# Antibody variants against a phenylacetic acid degradation protein

The antibody Fv in this series covers a surface formed by its target's N-terminal strand, a largely hydrophobic helix face, the loop after that helix and the C-terminal tail. The target is a phenylacetic acid degradation protein from Betaproteobacteria, or possibly one domain of it.

Target sequence: MVLALPYSDRVTQQQGGFHGGAMGALADIAGGYAGLTVAPEGMEVTTAEYKINFLASFSSGELQATGQVVRTGKRLIVTTAEVRHVAPDGTVSDCALMQQTLVPVPRAYA

Starting antibody: VH: QVQLVQSGAEVKKPGASVKVSCKGSGYNFKYNDVHWVRQAPGQRLEWIGEIIPYNGGTRYNQKFKGRVTLTVDISASTAYMELSSLRSEDTAVYYCARYRFKRFYIDIWGQGTLVTVSS VL: DVVMTQSPLSLPVTPGEPASISCRSSQSRNGIFFFFAYNWYLQKPGQSPQLLIYGVSNRFSGVPDRFSGSGSGTDFTLKISRVEAEDVGVYYCMQTQETPYTFGQGTKVEIK

Predicted complex (target, then binder):
Amino acid sequence: MVLALPYSDRVTQQQGGFHGGAMGALADIAGGYAGLTVAPEGMEVTTAEYKINFLASFSSGELQATGQVVRTGKRLIVTTAEVRHVAPDGTVSDCALMQQTLVPVPRAYA
Amino acid sequence: QVQLVQSGAEVKKPGASVKVSCKGSGYNFKYNDVHWVRQAPGQRLEWIGEIIPYNGGTRYNQKFKGRVTLTVDISASTAYMELSSLRSEDTAVYYCARYRFKRFYIDIWGQGTLVTVSS
Amino acid sequence: DVVMTQSPLSLPVTPGEPASISCRSSQSRNGIFFFFAYNWYLQKPGQSPQLLIYGVSNRFSGVPDRFSGSGSGTDFTLKISRVEAEDVGVYYCMQTQETPYTFGQGTKVEIK
Repeated sequence: MVLALPYSDRVTQQQGGFHGGAMGALADIAGGYAGLTVAPEGMEVTTAEYKINFLASFSSGELQATGQVVRTGKRLIVTTAEVRHVAPDGTVSDCALMQQTLVPVPRAYA
Repeated sequence: QVQLVQSGAEVKKPGASVKVSCKGSGYNFKYNDVHWVRQAPGQRLEWIGEIIPYNGGTRYNQKFKGRVTLTVDISASTAYMELSSLRSEDTAVYYCARYRFKRFYIDIWGQGTLVTVSS
Repeated sequence: DVVMTQSPLSLPVTPGEPASISCRSSQSRNGIFFFFAYNWYLQKPGQSPQLLIYGVSNRFSGVPDRFSGSGSGTDFTLKISRVEAEDVGVYYCMQTQETPYTFGQGTKVEIK
């Protein structure tokens, strides 16, 4: 599952690059969707924790995150997410790397 | 073997109501969402709404709000769609479908139920 | 509501030749995060729709590899590398990103 974050004033930090909190949210959601695919029947997931490493800063284009499941346990699901920058000219660069622990929870009312 | 089997065709007059049933088999009915979609003659598919069997949660297309009611009977593995205040433009084939919440797609469709609304 | 616009609406093809169907979403990119929940369905004559492609580019189980999906932003394409007689019917794109979920107009593929 790919999730995108276009560059805009709403997601920038004071020096003009993507805000770390916005990159964290992007990665958290991407990892969460990956974990959702392996959650038990009737369950969805919530994030217990994540750690993110910001590898580079960008002030254009968009970020794209891809989540992957590392481990599926009965009580915990471990995922990762890679965040890449896609420049306006299509150039792709590493942006951030995240590791995440998810907890299965009962599916909420829609 | 996974299937959704719907009730038979209905002919109704304007102002009446119709209730279409949809029985699921070959899978865990309680944990899979049921969506309803219709197709008027020569028209595109149109989403009506969804129901989550295990908690009864529903969402409706606002176009049908107030006229459509979705329910389930988990013990019978059956979903129901009731559409009231029928109009001639409600003439369509009505489908139930299994929506995979974790995958964001519909993968199994019922055979469809023709509802004809005529004077 | 998100409008899904398909092109062409009618596509006569010769068996063995490729086919390509476009779909465009009216969804605004004013949101912070974009979620690629776009799917393709085939409705063969007299049948219910069947899932071909989910999440823009993933073939559903049992779907022949002559079917492929691609796209970015709000523009998506379904390609059939070599059309077979069994591929006739109406193709629909669908978005499941936000309610109400919406379908394209349909593209009728038929043998000429």

Every structure and binding outcome here is computed rather than measured. Numbering runs sequentially along each chain and follows no antibody scheme. Each step compares one replacement with the reference, meaning the best design so far.

## Step 1: heavy-chain F101D

What happens when aspartate replaces this CDR-H3 phenylalanine?

Prediction: F101D is expected to bind about as well as the reference and is not kept. The ring lies against target L36 and R107, whereas aspartate forms a salt bridge with that arginine. Nearby contacts also rearrange, and the gains may roughly offset the lost packing.

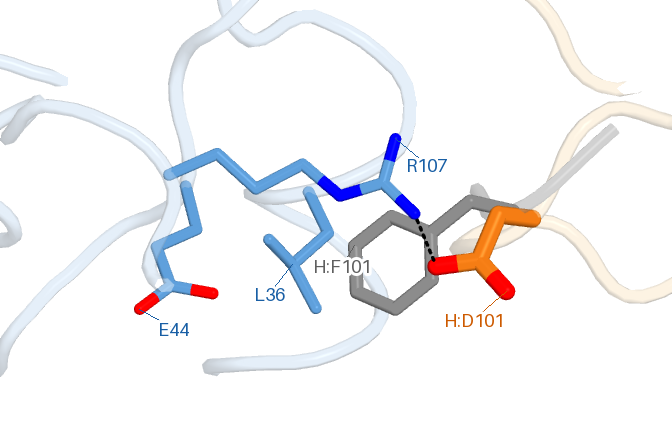
Heavy-chain F101D, with the old side chain in gray, the new one in orange, and target L36, E44 and R107 in blue. In every panel, a dashed line is a polar contact in that particular model; only those that persist from model to model count as bonds in the text.

## Step 2: heavy-chain F101R

How does a positive charge fare at the same position?

Prediction: F101R is predicted to bind worse, so phenylalanine stays. The ring's contacts with target L36 and R107 give way to an arginine that cannot be placed reliably. Repulsion from target R107 is a plausible cause.

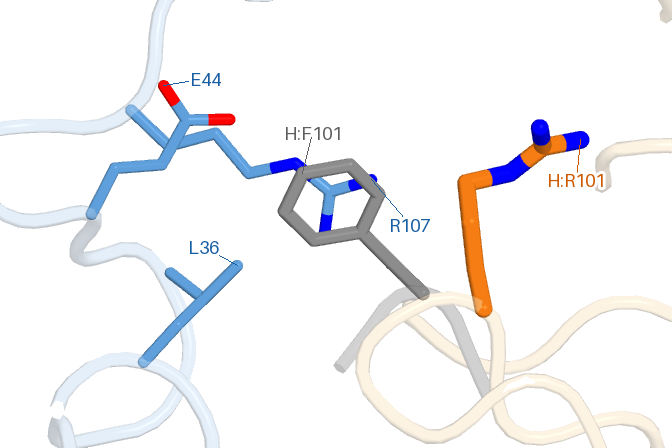
Heavy-chain F101R beside target L36, E44 and R107.

## Step 3: heavy-chain F101Y

What does adding a hydroxyl to this ring do?

Prediction: F101Y is predicted to bind better and becomes the reference. Tyrosine gives up the contact with target L36, stays against target R107 and hydrogen-bonds to the backbone of target M43. Light-chain I32 also meets target L5. The site seems to suit a ring that can both cover the arginine and reach a polar partner.

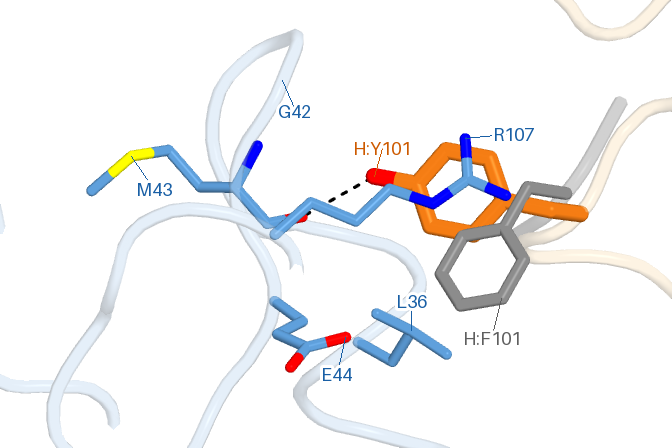
Heavy-chain F101Y among target L36, M43, E44 and R107.

## Step 4: heavy-chain F104Y

What does the same addition do farther along CDR-H3?

Prediction: F104Y leaves computed binding about level and is set aside. Phenylalanine touches target M1 and Y33, while tyrosine retains only the latter. The antibody shifts, giving heavy-chain K102 a salt bridge to target E44 but costing heavy-chain Y101 its bond to target M43, among other exchanges that may cancel out.

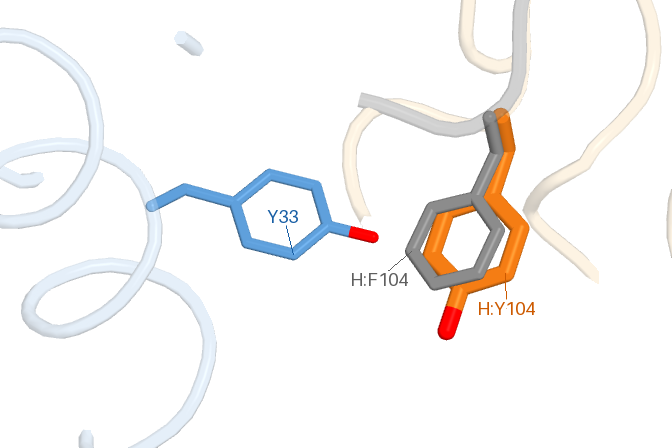
Heavy-chain F104Y near target Y33, with the old antibody overlaid on the new pose.

## Step 5: light-chain F35Y

How does tyrosine compare with phenylalanine in CDR-L1?

Prediction: With F35Y the antibody is predicted to bind better, and the replacement is carried forward. Phenylalanine rests against target L3, I29 and Y33. Tyrosine instead lies along target V2 and A4, pairs backbone to backbone with that valine and hydrogen-bonds to target E62.

Its neighbors move too, with light-chain I32 leaving target L5 for target L3 and L26. The hydroxyl may favor a different alignment of the loop along the target's strand.

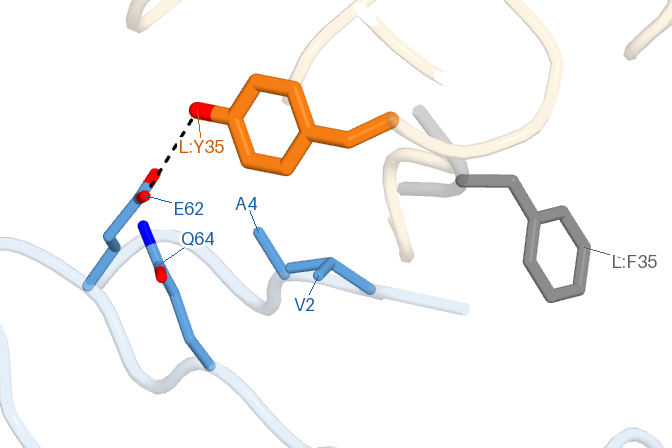
Light-chain F35Y with target V2, A4, E62 and Q64, the old antibody superimposed on the new pose.

## Step 6: heavy-chain K102S

Does it matter if this CDR-H3 lysine shrinks to serine?

Prediction: K102S makes little difference to predicted binding, and lysine remains. Serine still touches target L36 but lacks lysine's hydrogen bond to the backbone of target A39. Neither that bond nor the positive charge appears essential.

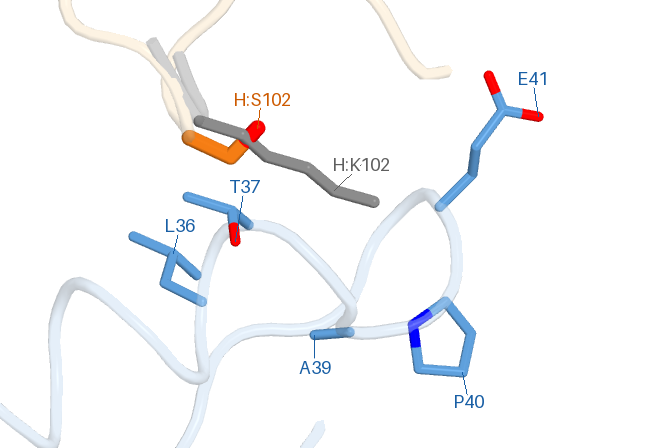
Heavy-chain K102S next to target L36, T37 and A39.

## Step 7: heavy-chain K102F

What if an aromatic ring takes the lysine's place?

Prediction: The K102F variant is predicted to bind worse and is dropped. Phenylalanine contacts target L36 and T37 without bonding to target A39, and light-chain F34 parts from target Y33. Serine loses the same hydrogen bond at no clear cost, so a bulky, rigid ring may simply fit poorly at this helix end.

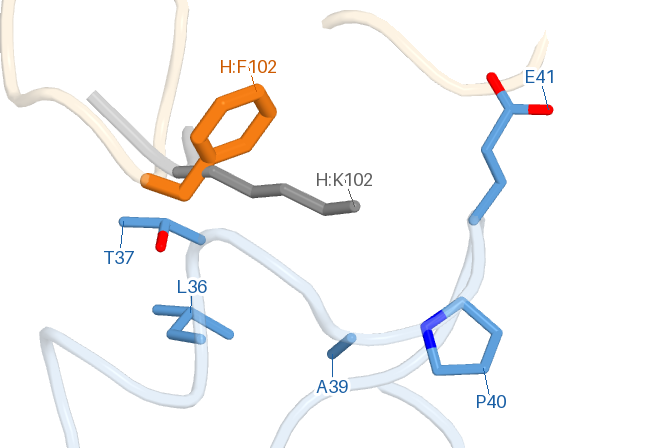
Heavy-chain K102F alongside target L36, T37 and A39.

## Step 8: heavy-chain Y101H

How does histidine compare with the tyrosine from step 3?

Prediction: Y101H is modelled as binding about equally well, which leaves tyrosine in place. Histidine also leans on target R107, but hydrogen-bonds to target E44 instead of the backbone of target M43. This supports the idea that a ring with a polar group suits the position.

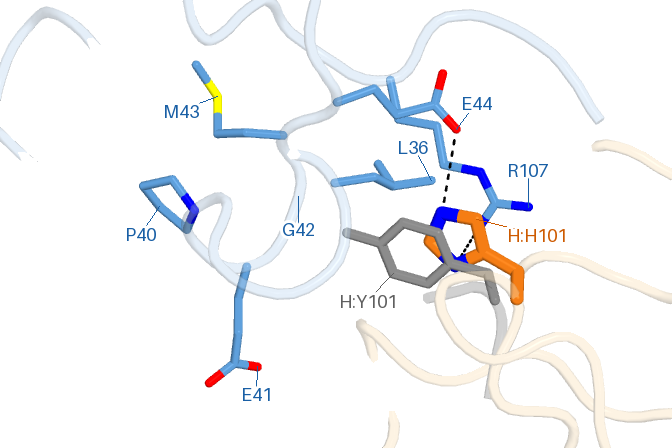
Heavy-chain Y101H amid target L36, M43, E44 and R107.

## Step 9: light-chain F33Q

What follows when this CDR-L1 ring becomes a polar amide?

Prediction: Expected binding holds steady with F33Q, and the reference stands. Both residues hydrogen-bond to target A4 through their backbones, which requires no ring. Elsewhere, light-chain R29 loses its salt bridge to target E62, while heavy-chain Y101 gains a bond to the backbone of target G42.

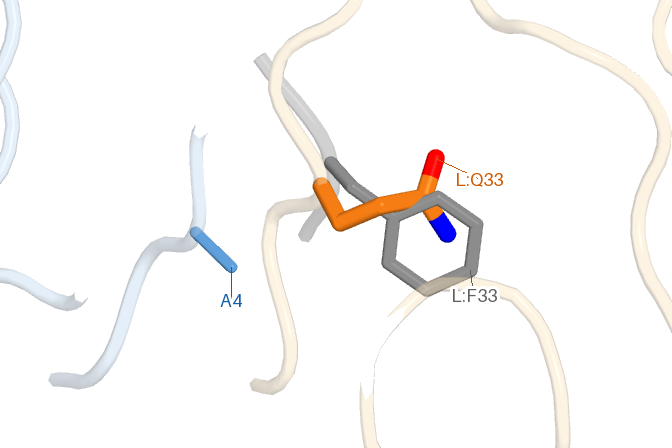
Light-chain F33Q beside target A4.

## Step 10: light-chain F33M

How does a flexible hydrophobic side chain do there?

Prediction: F33M is predicted to bind much like the reference and is not adopted. Methionine preserves the backbone bond and also nestles against target A4, while the light-chain R29 salt bridge again disappears. With the loop in this arrangement, side-chain identity seems to matter little here.

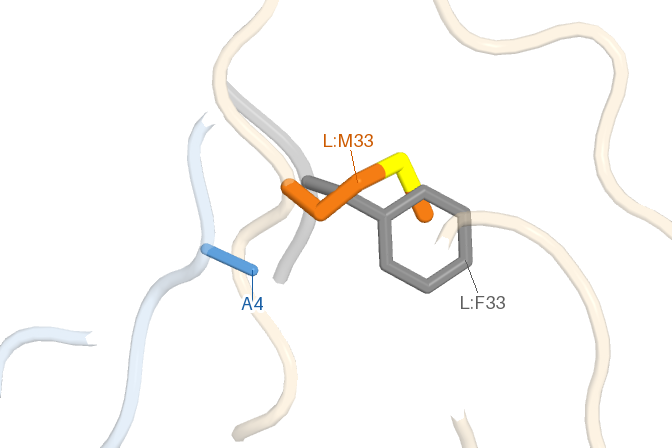
Light-chain F33M next to target A4.

## Step 11: heavy-chain R59Q

What is the effect of exchanging this CDR-H2 arginine for glutamine?

Prediction: R59Q brings no clear change in computed binding, so arginine is retained. It reaches A110 at the tip of the target's tail, whereas glutamine has no consistent partner on the target. That peripheral contact probably contributes little.

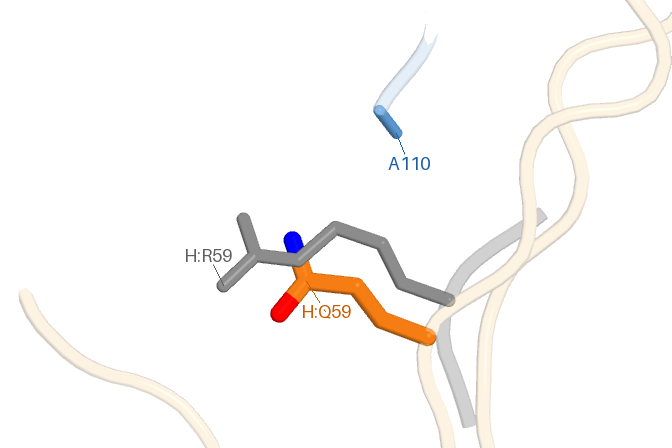
Heavy-chain R59Q near target A110.

## Step 12: heavy-chain F104I

How does a branched aliphatic residue compare with this CDR-H3 ring?

Prediction: F104I is predicted to bind better and joins the reference. Isoleucine keeps the contact with target Y33 and loses the one with target M1. Meanwhile, heavy-chain Y101 settles against target M43 and bonds to the backbone of target G42. The smaller side chain may let the loop seat more closely, although those same gains appear in step 10 without a predicted benefit, so they are not a full explanation.

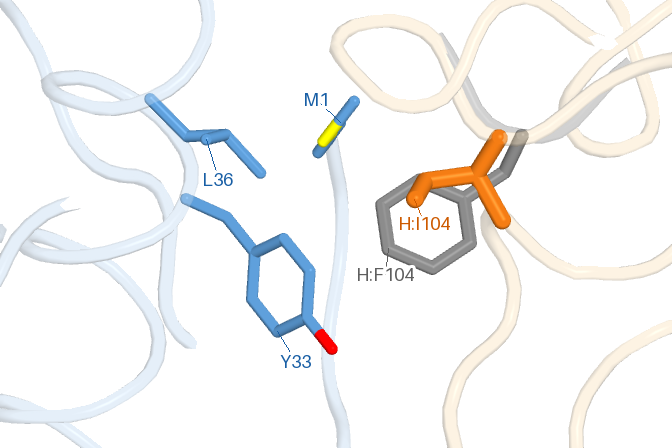
Heavy-chain F104I with target M1, Y33 and L36.

## Step 13: light-chain Y35N

What happens when a short polar residue replaces the CDR-L1 tyrosine?

Prediction: Y35N is predicted to bind worse, and tyrosine stays. Asparagine maintains the backbone pairing and contact with target V2 but no longer engages target A4 or E62. Light-chain R29 also loses its salt bridge to that glutamate. Polarity without tyrosine's reach and ring surface appears insufficient.

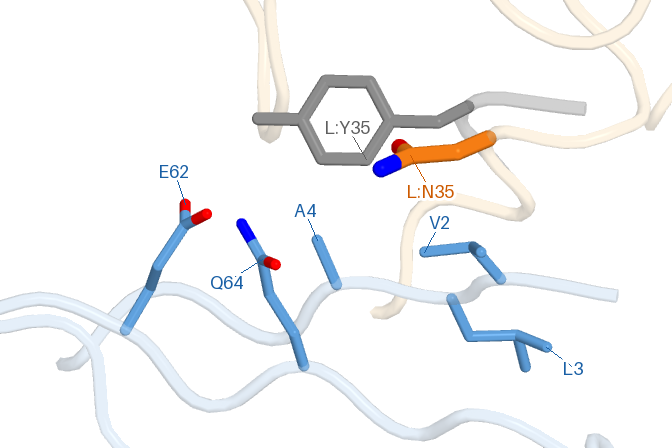
Light-chain Y35N among target V2, A4, E62 and Q64.

## Step 14: light-chain Y35P

What does constraining the backbone with proline do here?

Prediction: Worse binding is predicted for Y35P, which is not carried forward. Proline only grazes target V2, L3 and A4, and tyrosine's hydrogen bonds to target V2 and E62 vanish. Light-chain F36 also loses its backbone bond to target V2. Lacking an amide hydrogen, proline probably disrupts the strand-like pairing.

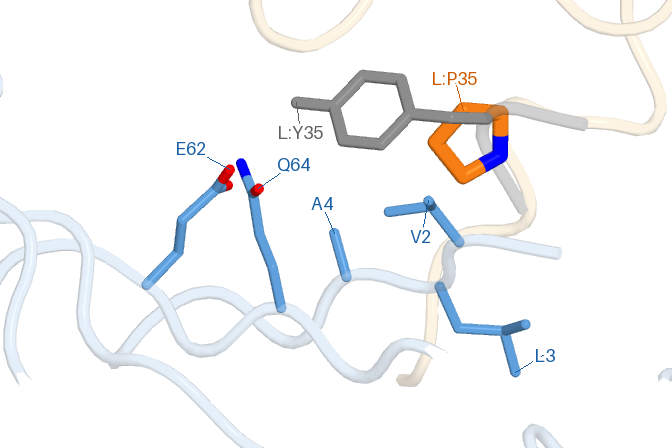
Light-chain Y35P alongside target V2, L3, A4 and E62.

## Step 15: heavy-chain Y31F

Does removing a hydroxyl in CDR-H1 make a difference?

Prediction: Y31F is expected to bind about the same, leaving the reference unchanged. Either ring lies over target E41 and G42, suggesting that the hydroxyl adds little.

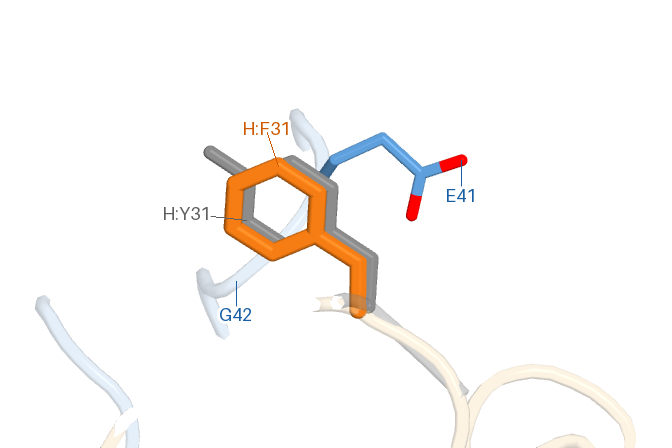
Heavy-chain Y31F beside target E41 and G42.

## Heavy-chain F101Y and F104I with light-chain F35Y

The best design in the series carries these three replacements. It is predicted to bind far better than the starting antibody, and its interface is modelled with confidence.

Final antibody: VH: QVQLVQSGAEVKKPGASVKVSCKGSGYNFKYNDVHWVRQAPGQRLEWIGEIIPYNGGTRYNQKFKGRVTLTVDISASTAYMELSSLRSEDTAVYYCARYRYKRIYIDIWGQGTLVTVSS VL: DVVMTQSPLSLPVTPGEPASISCRSSQSRNGIFFYFAYNWYLQKPGQSPQLLIYGVSNRFSGVPDRFSGSGSGTDFTLKISRVEAEDVGVYYCMQTQETPYTFGQGTKVEIK

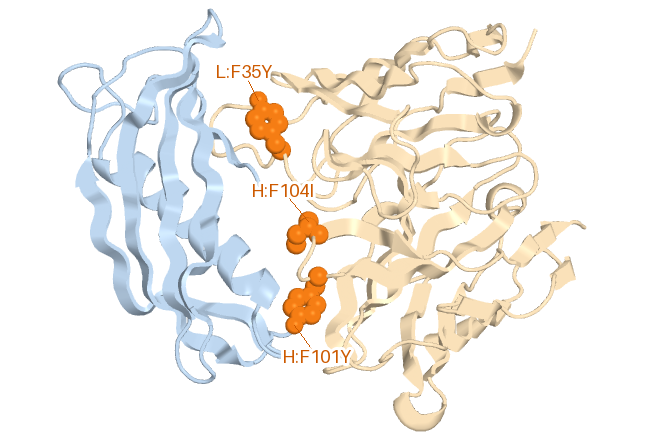
The whole final complex, with the target in pale blue, the antibody in pale orange and the side chains that differ from the start as orange spheres.

## What this target wants from a binder

The predictions favor an interface carried by CDR-L1 and CDR-H3. Along the target's N-terminal strand, light-chain positions 33, 35 and 36 supply backbone pairing. Light-chain 35 does best as tyrosine, which covers target V2 and A4 and reaches target E62.

In CDR-H3, they favor a hydrogen-bonding ring, tyrosine or histidine, at heavy-chain 101 beside target R107, which also forms a salt bridge with heavy-chain D33. At heavy-chain 104, isoleucine is preferred to phenylalanine or tyrosine against target Y33. Heavy-chain 102 accepts lysine or serine, and heavy-chain 31 and 59 and light-chain 33 tolerate the replacements tried.

The predictions argue against arginine at heavy-chain 101, phenylalanine at heavy-chain 102, and asparagine or proline at light-chain 35.